# A nanobody at the surface of quinol monooxygenase YgiN

An aspartate sits in a loop of the bacterial quinol monooxygenase YgiN, offering a negative charge beside a patch of largely hydrophobic helix and strand residues. This surface is our target, and the binder is a nanobody. Every structure and every statement about binding here comes from a computer model, and none has been measured in an experiment.

Target sequence: MIKVIAKSFPKEGKVENILELSKELVKETLKENGCIKYEMYQDIKDPNVLIMIEEWETIEDLNSHMASEHFKRIVPKIGEYREKDSEISVCKKLI

Starting nanobody: DVQLVESGGGLVQPGGSLRLSCAASESLAGISMMAWYRQGPGEQRELVAVIFLSGIANYADSVKGRFTISRDNAKNMVYLLMSNLRPEDTAVYYCNRVGYNPWGQGTQVTVSS

This is the structural model for those sequences.
């Protein structure tokens, strides 16, 4: 099992634009083989920080996600609303 | 936009090696993920390798142990060293900033005996 924590930094005033695009991304991603969890959160103290929490059965499932049609179509559109690249941690569970 | 130019493809025999290069128009220092994808005839584009800003890399099972991705952030370059090439590695190879447009034109790799 692979956990991904992707922290995103929206441009000022653009959180809603990212949320709207993210609804379709989440819907399609949850249909993928090996997607266990795909959920977006907002930092309580900093509403301009969005966090995607992902769980994948295997690294290959994560690789397939990054090559999927919905990823290649939607994620670049989300990127236009980001201030800078997301900070991404790809983790294995230890405890 | 970061423009990407792939090079280094060609015709190679099975078991051979190639090094693909990807030149970026801007600094890679703030770019979280760079990747090589490939697309064979009539197929969907698949992820081959991804390298994170930390230098950690992940590979498709089909190329693990044979391909090595690297990045040189000072030179704005990403590389794919391919060894022990097989006919099924025949494809157009694309470098990409994961999750962004545009894509480059790609570089053709043909593995044929």
């Amino acid at each position: 099992m692979i956990k991904v924590i992707a922290k995103s930094f929206p441009k000022e005033g653009k959180v809603e634009n990212i949320l709207e695009l993210s609804k379709e991304l989440v819907k399609e991603t949850l249909k993928e083989n090996g997607c266990i969890k795909y959920e977006m959160y907002q930092d309580i103290k900093d509403p301009n920080v969005l966090i995607m929490i992902e769980e994948w059965e295997t690294i290959e499932d994560l690789n397939s996600h990054m090559a999927s049609e919905h990823f290649k179509r939607i994620v670049p559109k989300i990127g236009e609303y980001r201030e800078k690249d997301s900070e991404i941690s790809v983790c294995k569970k230890l405890i | 936009d970061v423009q990407l130019v792939e090079s280094g493809g060609g015709l190679v025999q099975p078991g051979g090696s190639l090094r693909l290069s990807c030149a970026a128009s801007e600094s890679l220092a703030g770019i979280s993920m760079m990747a090589w994808y490939r697309q064979g005839p009539g197929e969907q584009r698949e992820l081959v390798a991804v390298i994170f800003l930390s230098g950690i890399a992940n590979y498709a099972d089909s190329v693990k142990g044979r391909f090595t991705i690297s990045r040189d952030n000072a030179k704005n370059m990403v590389y794919l060293l391919m060894s022990n090439l097989r006919p099924e590695d025949t494809a157009v190879y694309y470098c990409n900033r994961v999750g962004y447009n545009p894509w480059g034109q790609g570089t053709q790799v043909t593995v044929s005996s």

Residues are numbered sequentially along each chain, without an antibody numbering scheme. The target's aspartate is Asp85, and three nanobody residues meet it: Ser32 of CDR1 and Tyr100 of CDR3 through hydrogen bonds, and Arg97 of CDR3 through a salt bridge. Nearby, the binder's Met33, Phe52, Val98 and Asn101 rest against the target's Ile88, Val90, Phe71 and Pro76, respectively.

Each mutant is made from, and compared with, the best design so far, which we call the reference.

## The CDR loops at the interface

What happens when I31A shortens a side chain in CDR1?

Prediction: The mutant ranks better and becomes the reference. Ile31 only grazes the target's Asp85, and alanine does the same, but the binder's Met33 gains a contact with the target's Met66. Removing a bulky, branched side chain may let the loop settle so that this neighbour packs more fully.

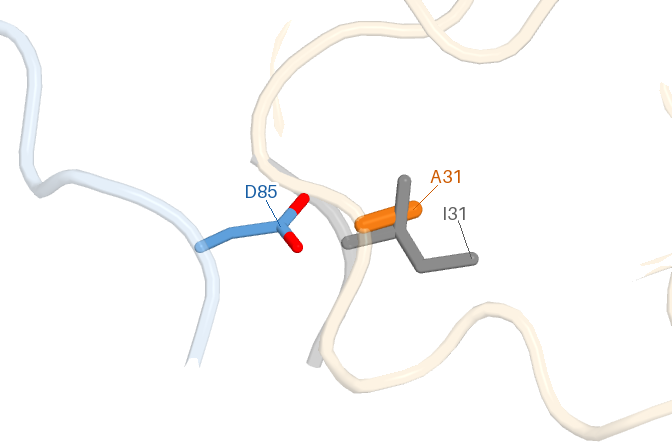
I31A beside the target's Asp85, with the old side chain in gray, the new one in orange and the target in blue. The close-ups each come from a single predicted structure, whose polar contacts are dashed; the text counts only contacts that most of the models share.

How does N101F fare, with an aromatic ring replacing a small amide in CDR3?

Prediction: It scores far below the reference. Asn101 lies against the target's Pro76, and so does the phenylalanine. Aromatic rings often pair well with proline, and the contacts do not explain the loss. Asn101 stays.

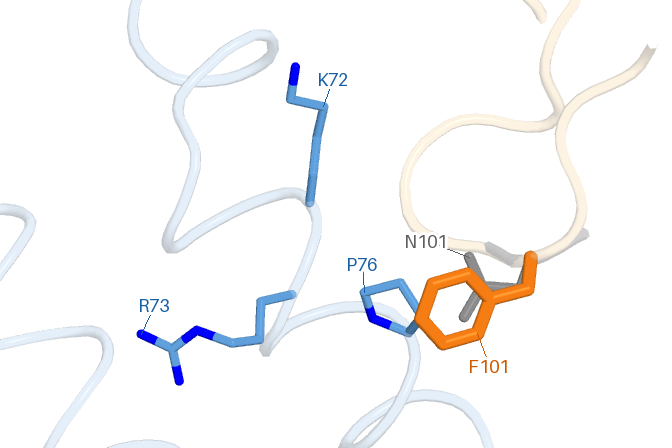
N101F with the target's Lys72, Arg73 and Pro76.

What if S32L in CDR1 is combined with F52Y in CDR2?

Prediction: By the model, this mutant is far less likely to bind, and it cannot be placed reliably on the target. In the reference, Ser32 hydrogen-bonds through its backbone to the target's Asp85 and also bonds to the backbone of the target's Ser86, while Phe52 covers the target's Val90. Leucine has no hydroxyl to offer a backbone, a plausible cost, but the tyrosine may share the blame.

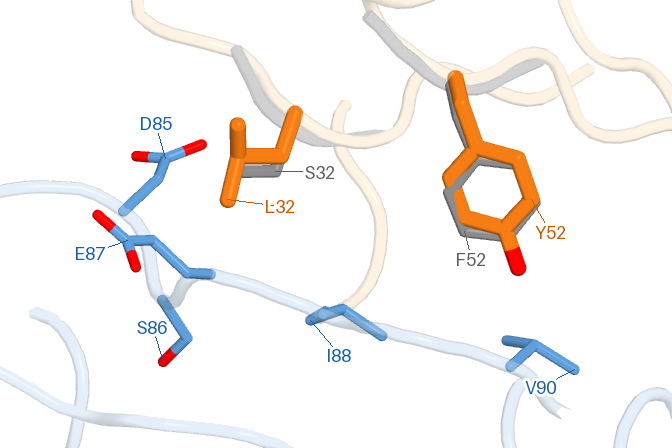
S32L and F52Y laid onto the earlier design's pose, near the target's Asp85, Ser86, Ile88 and Val90.

## Around the target's Asp85

Suppose CDR3 gains one hydroxyl and loses another, through G99S and Y100F. What follows?

Prediction: The pair comes out far behind, with no dependable binding geometry. Gly99 sits in faint contact with the target's Phe71, Val75 and Pro76, and Tyr100 hydrogen-bonds to the target's Arg82 and Asp85. A phenylalanine side chain cannot form such bonds, and serine may crowd the glycine's place. Either could be responsible.

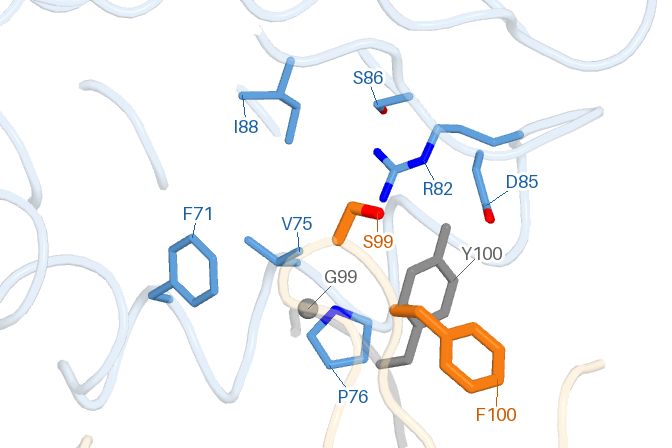
G99S and Y100F among the target's Phe71, Val75, Pro76, Arg82 and Asp85.

What do two larger side chains do, A31R in CDR1 and N101Y in CDR3?

Prediction: They rank far worse, and the model is unsure where the nanobody sits. Arginine might seem a natural partner for the target's Asp85, which Ala31 brushes, but a nearby charge does not guarantee a salt bridge. Tyrosine again puts a ring where Asn101 meets the target's Pro76. That echoes N101F, though the two mutations cannot be separated here.

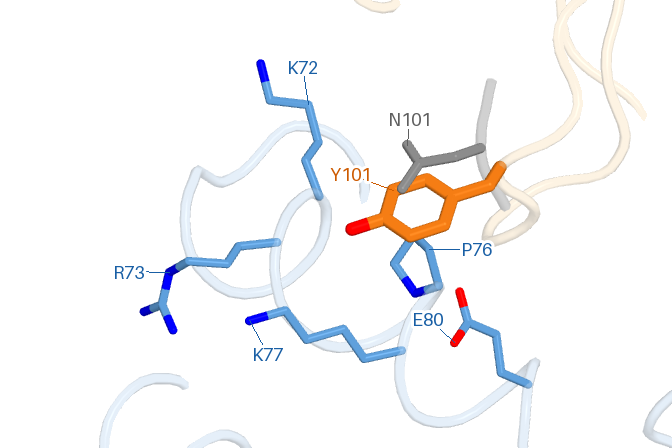
N101Y near the target's Lys72, Arg73, Pro76, Lys77 and Glu80.

How does CDR3 fare with two isoleucines, R97I and Y100I?

Prediction: The mutant scores far below the reference and yields no convincing complex. Arg97 supplies the salt bridge to the target's Asp85, and Tyr100 bonds to both that aspartate and the target's Arg82. Isoleucine offers neither charge nor side-chain hydrogen bonds, so it probably leaves these charged groups short of partners.

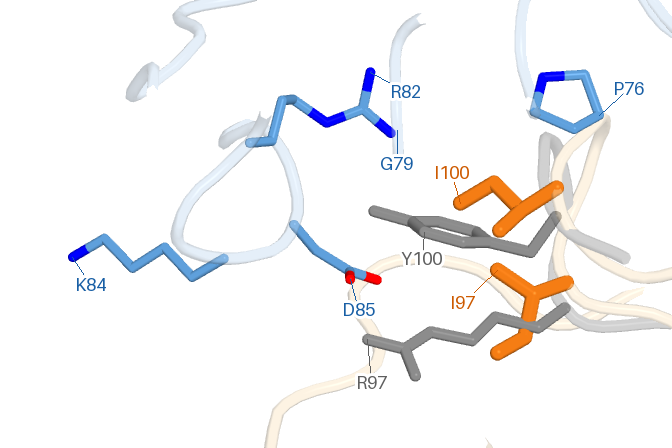
R97I and Y100I laid onto the earlier design's pose, with the target's Pro76, Arg82, Lys84 and Asp85.

What about two asparagines at the rim, A31N in CDR1 and Y59N in CDR2?

Prediction: Binding is far less likely, by the model, and the placement becomes uncertain. Ala31 only skims the target's Asp85, as Tyr59 does the target's Glu60 and Asn63, so these contacts explain little. The tyrosine may help support the nanobody's own structure, but that is conjecture.

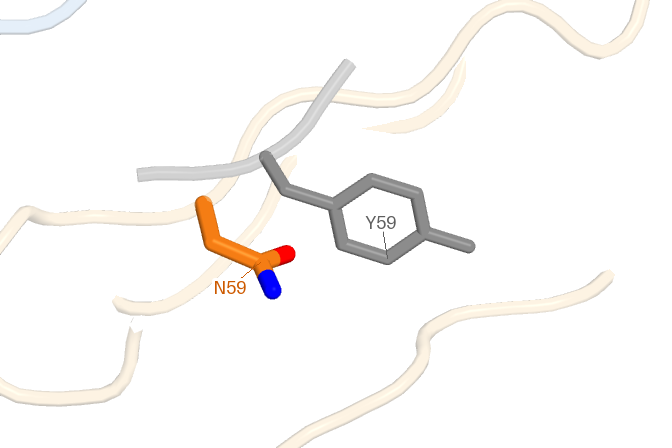
Y59N, with no target residue close enough to be drawn.

Where do G30K in CDR1 and V98W in CDR3 take the design?

Prediction: It falls far behind the reference, without a trustworthy pose. Gly30 hardly reaches the target's Asp85, whereas Val98 nestles against the target's Met66 and Phe71. Tryptophan is hydrophobic too, but may be too large for a space that suits valine. Losing glycine's flexibility could also matter.

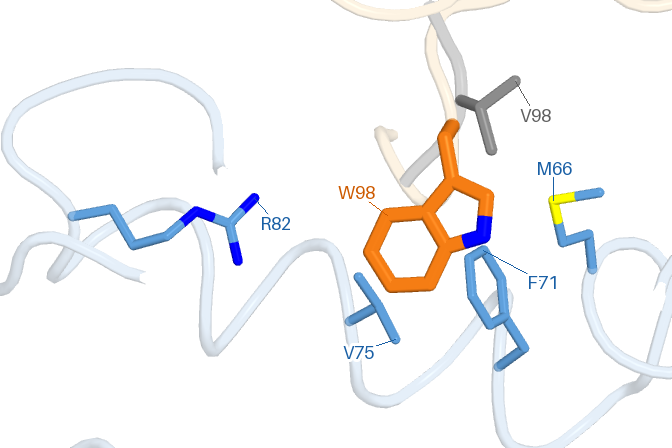
V98W laid onto the earlier design's pose, among the target's Met66, Phe71, Val75 and Arg82.

What if CDR1 becomes more hydrophobic, with A29F and A31I?

Prediction: This ranks far worse, and the model settles on no clear arrangement. Ala29 has no lasting contact with the target, and Ala31 only a glancing one with its Asp85. Restoring isoleucine reverses the earlier favorable mutation, while the phenylalanine's share of the loss is unknown.

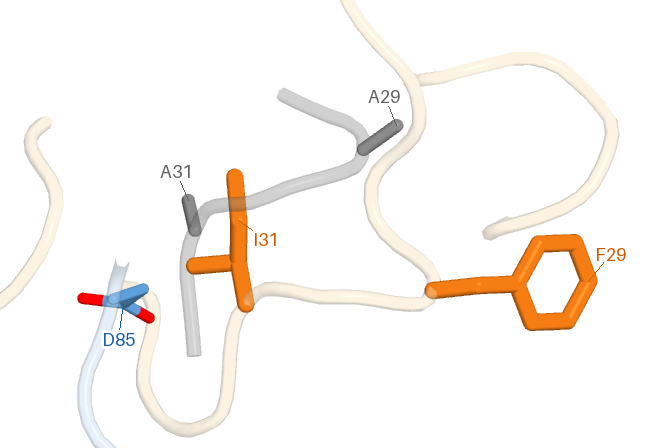
A29F and A31I with the target's Asp85.

And what comes of A29S in CDR1 together with Y100H in CDR3?

Prediction: The mutant comes out ahead, and both mutations enter the reference. Ser29, like the alanine, makes no regular contact with the target. His100 keeps a hydrogen bond to the target's Asp85, but gives up the tyrosine's packing there and its bond to the target's Arg82. Fewer contacts can thus accompany a better rank. A compact polar ring may suit this spot, although neither mutation can take the credit alone.

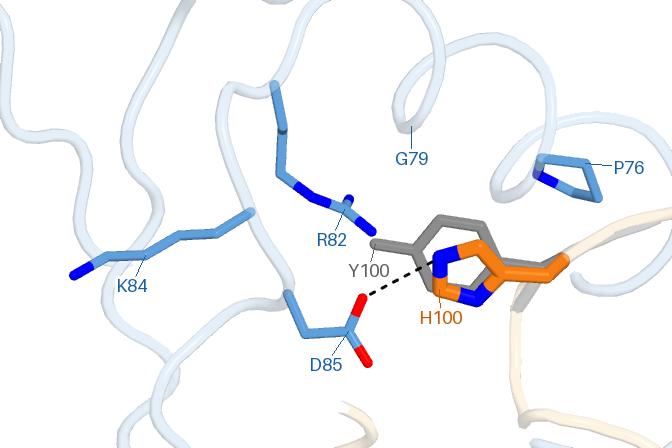
Y100H with the target's Pro76, Gly79, Arg82, Lys84 and Asp85.

## CDR2 at the target's Val90, and the middle of CDR3

How does CDR2 respond to F52Y with Y59G?

Prediction: The pair scores far below the new reference. Tyr52 lies on the target's Val90 just as Phe52 does, and Gly59 retains the tyrosine's marginal contact with the target's Glu60 and Asn63. The contacts leave this drop unexplained.

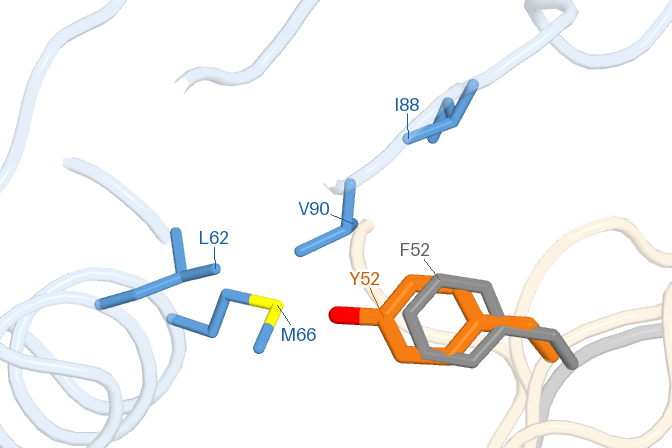
F52Y near the target's Leu62, Met66, Ile88 and Val90.

What does F52Y do on its own?

Prediction: It ranks far worse, and the complex is no longer modelled with confidence. The only addition is a hydroxyl on the ring that meets the target's Val90. In this background, that is enough for a large loss, so the previous result need not be due to Y59G.

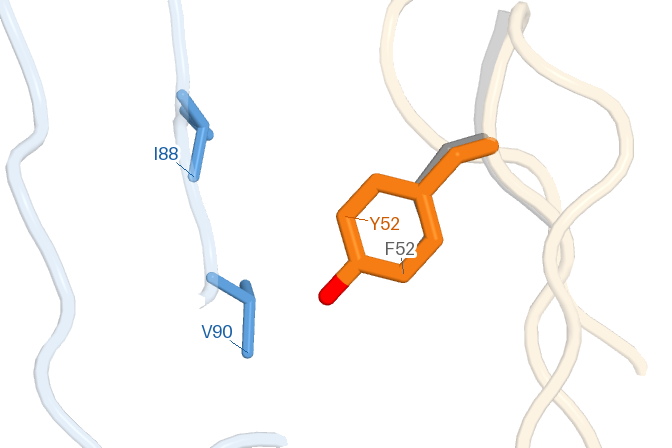
F52Y beside the target's Ile88 and Val90.

What happens when G99I gives the CDR3 glycine a branched side chain?

Prediction: The model finds the mutant far less likely to bind and cannot position it reliably. Gly99 lightly touches the target's Phe71, Val75 and Pro76, hydrophobic neighbours that might seem to invite isoleucine. There may be no room, however, or the loop may need a backbone shape that glycine adopts most easily.

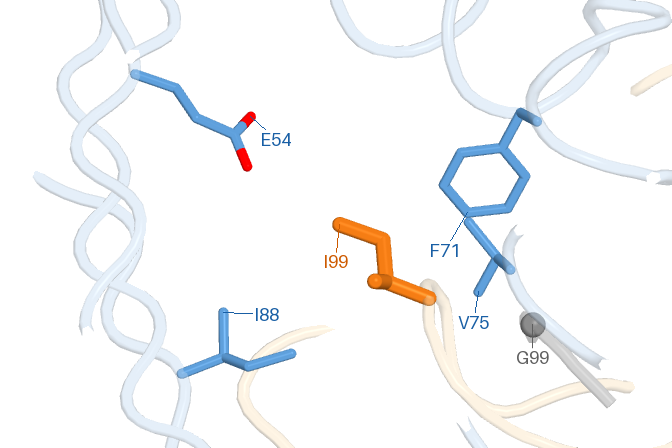
G99I among the target's Glu54, Phe71, Val75 and Ile88.

How does a full positive charge in CDR3 fare, with H100K?

Prediction: It comes out far behind. The histidine's hydrogen bond to the target's Asp85 becomes a salt bridge, but the lysine also lies close to the target's positively charged Arg82. Repulsion, along with the cost of ordering a long flexible chain, may outweigh the new attraction. Tyrosine and a neutral histidine would both avoid that conflict of charges.

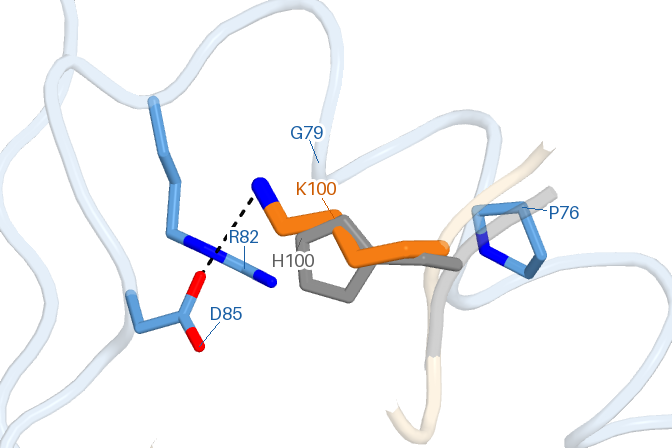
H100K with the target's Pro76, Gly79, Arg82 and Asp85.

What if F52Y is paired with L53K, next door in CDR2?

Prediction: This mutant scores above the reference, and both mutations are carried forward. Tyr52 rests on the target's Val90 as the phenylalanine does, and neither Leu53 nor Lys53 holds a steady contact with the target. Since F52Y alone ranks far worse from the same reference, L53K makes the difference when tyrosine is present. The contacts do not show why. Perhaps lysine suits an exposed position and changes how the loop presents the ring; its effect alongside Phe52 is untested.

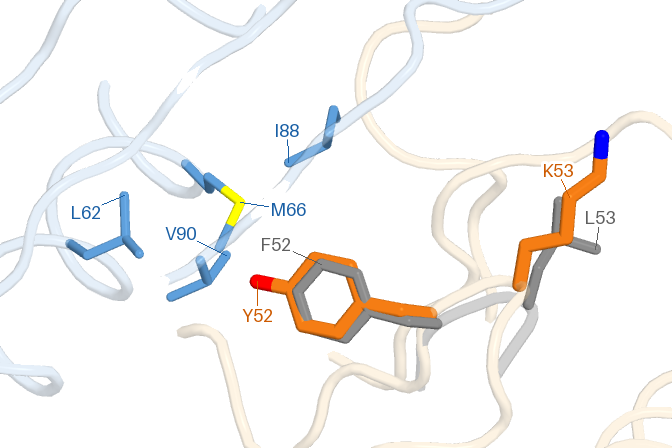
F52Y and L53K near the target's Leu62, Met66, Ile88 and Val90.

## CDR1 along the target's Ser86 and Ile88

What follows from two modest enlargements, S32N in CDR1 and V50L in CDR2?

Prediction: The mutant ranks far worse, and its pose is in doubt. Ser32 makes its hydrogen bonds to the target's Asp85 and Ser86, while Val50 just reaches the target's Asn63 and Met66. Asparagine is polar, but may not reproduce the short reach of serine's hydroxyl. Crowding by the leucine is also possible.

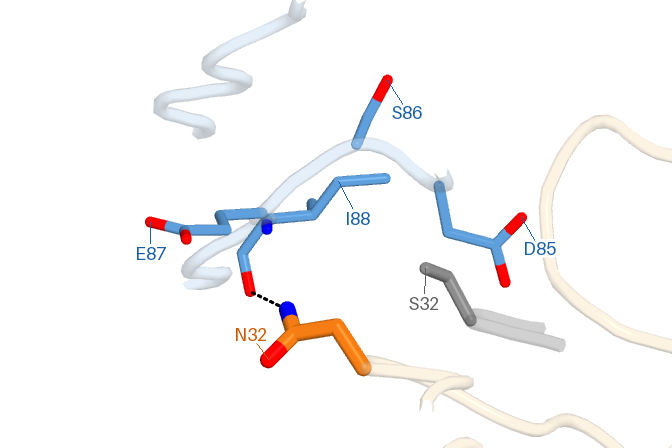
S32N beside the target's Asp85, Ser86, Glu87 and Ile88.

How do M33Y in CDR1 and G99D in CDR3 fare together?

Prediction: They score far below the reference, with no well-defined complex. Flexible Met33 fits against the target's Met66 and Ile88, where a rigid ring may not. Aspartate brings bulk and charge to the place where Gly99 skirts the target's Phe71, Val75 and Pro76. Either mutation could account for the result.

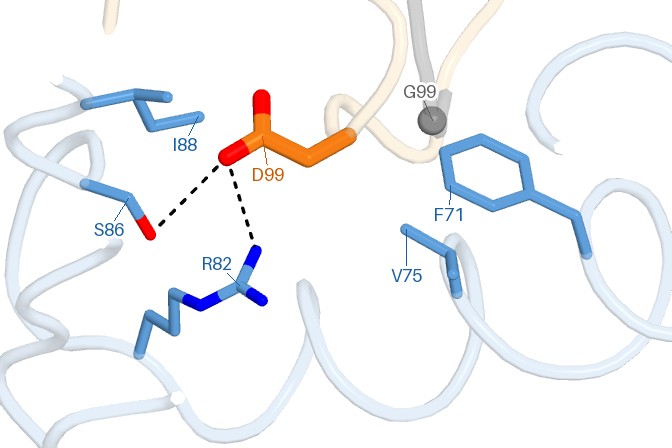
G99D among the target's Phe71, Val75, Arg82, Ser86 and Ile88.

What about M33E alone, a CDR1 side chain of similar length that carries a charge?

Prediction: By the model, it is far less likely to bind, and no reliable pose emerges. Methionine gives the target's Met66 and Ile88 a nonpolar partner. Glutamate would have to shed water to lie there, with little in return, which suggests that this position needs hydrophobic character. Met33 stays.

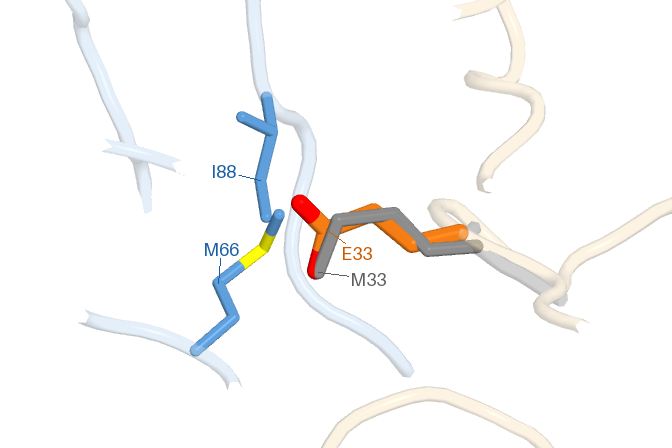
M33E beside the target's Met66 and Ile88.

## The whole interface

The best design carries A29S, I31A, F52Y, L53K and Y100H. It ranks far better than the starting nanobody, and its interface is predicted with confidence.

Its sequence: DVQLVESGGGLVQPGGSLRLSCAASESLSGASMMAWYRQGPGEQRELVAVIYKSGIANYADSVKGRFTISRDNAKNMVYLLMSNLRPEDTAVYYCNRVGHNPWGQGTQVTVSS

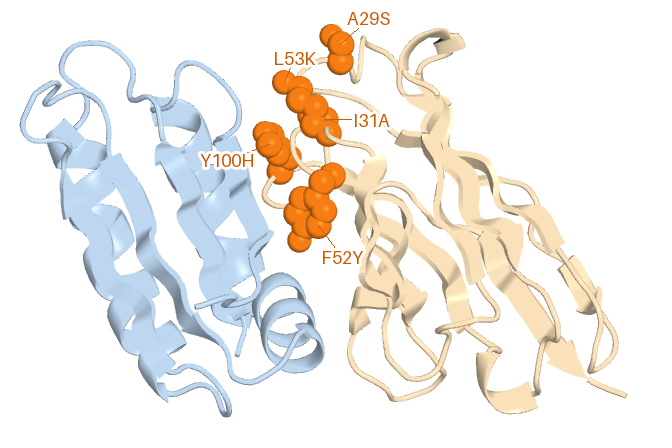
The whole final complex, with the target in pale blue, the binder in pale orange and the side chains that differ from the start as orange spheres.

What, then, does this target want from a binder? Around its Asp85, the predictions favor well-matched polar partners: a small serine at binder position 32, arginine at 97 for the salt bridge, and a hydrogen-bonding ring at 100, histidine in the best design. Lysine at 100, close to the target's Arg82, is disfavored.

On the hydrophobic patch, they favor Met33 against the target's Met66 and Ile88, compact Val98 against its Met66 and Phe71, and an aromatic ring at 52 against its Val90, with tyrosine coming out ahead only alongside Lys53. The binder's Tyr37, Leu47, Asn58, Asp61 and Trp103 extend the modelled interface along the target's helices, but no mutant tests them.

Elsewhere in the binder, the predictions favor keeping things small, with alanine at 31, glycine at 99 and asparagine at 101. They argue against a negative charge at 33, a bulky side chain at 99 and an aromatic ring at 101. Less directly, because the evidence comes from paired mutations, they also argue against enlarging Ser32 or Val98, or stripping the polar groups from positions 97 and 100.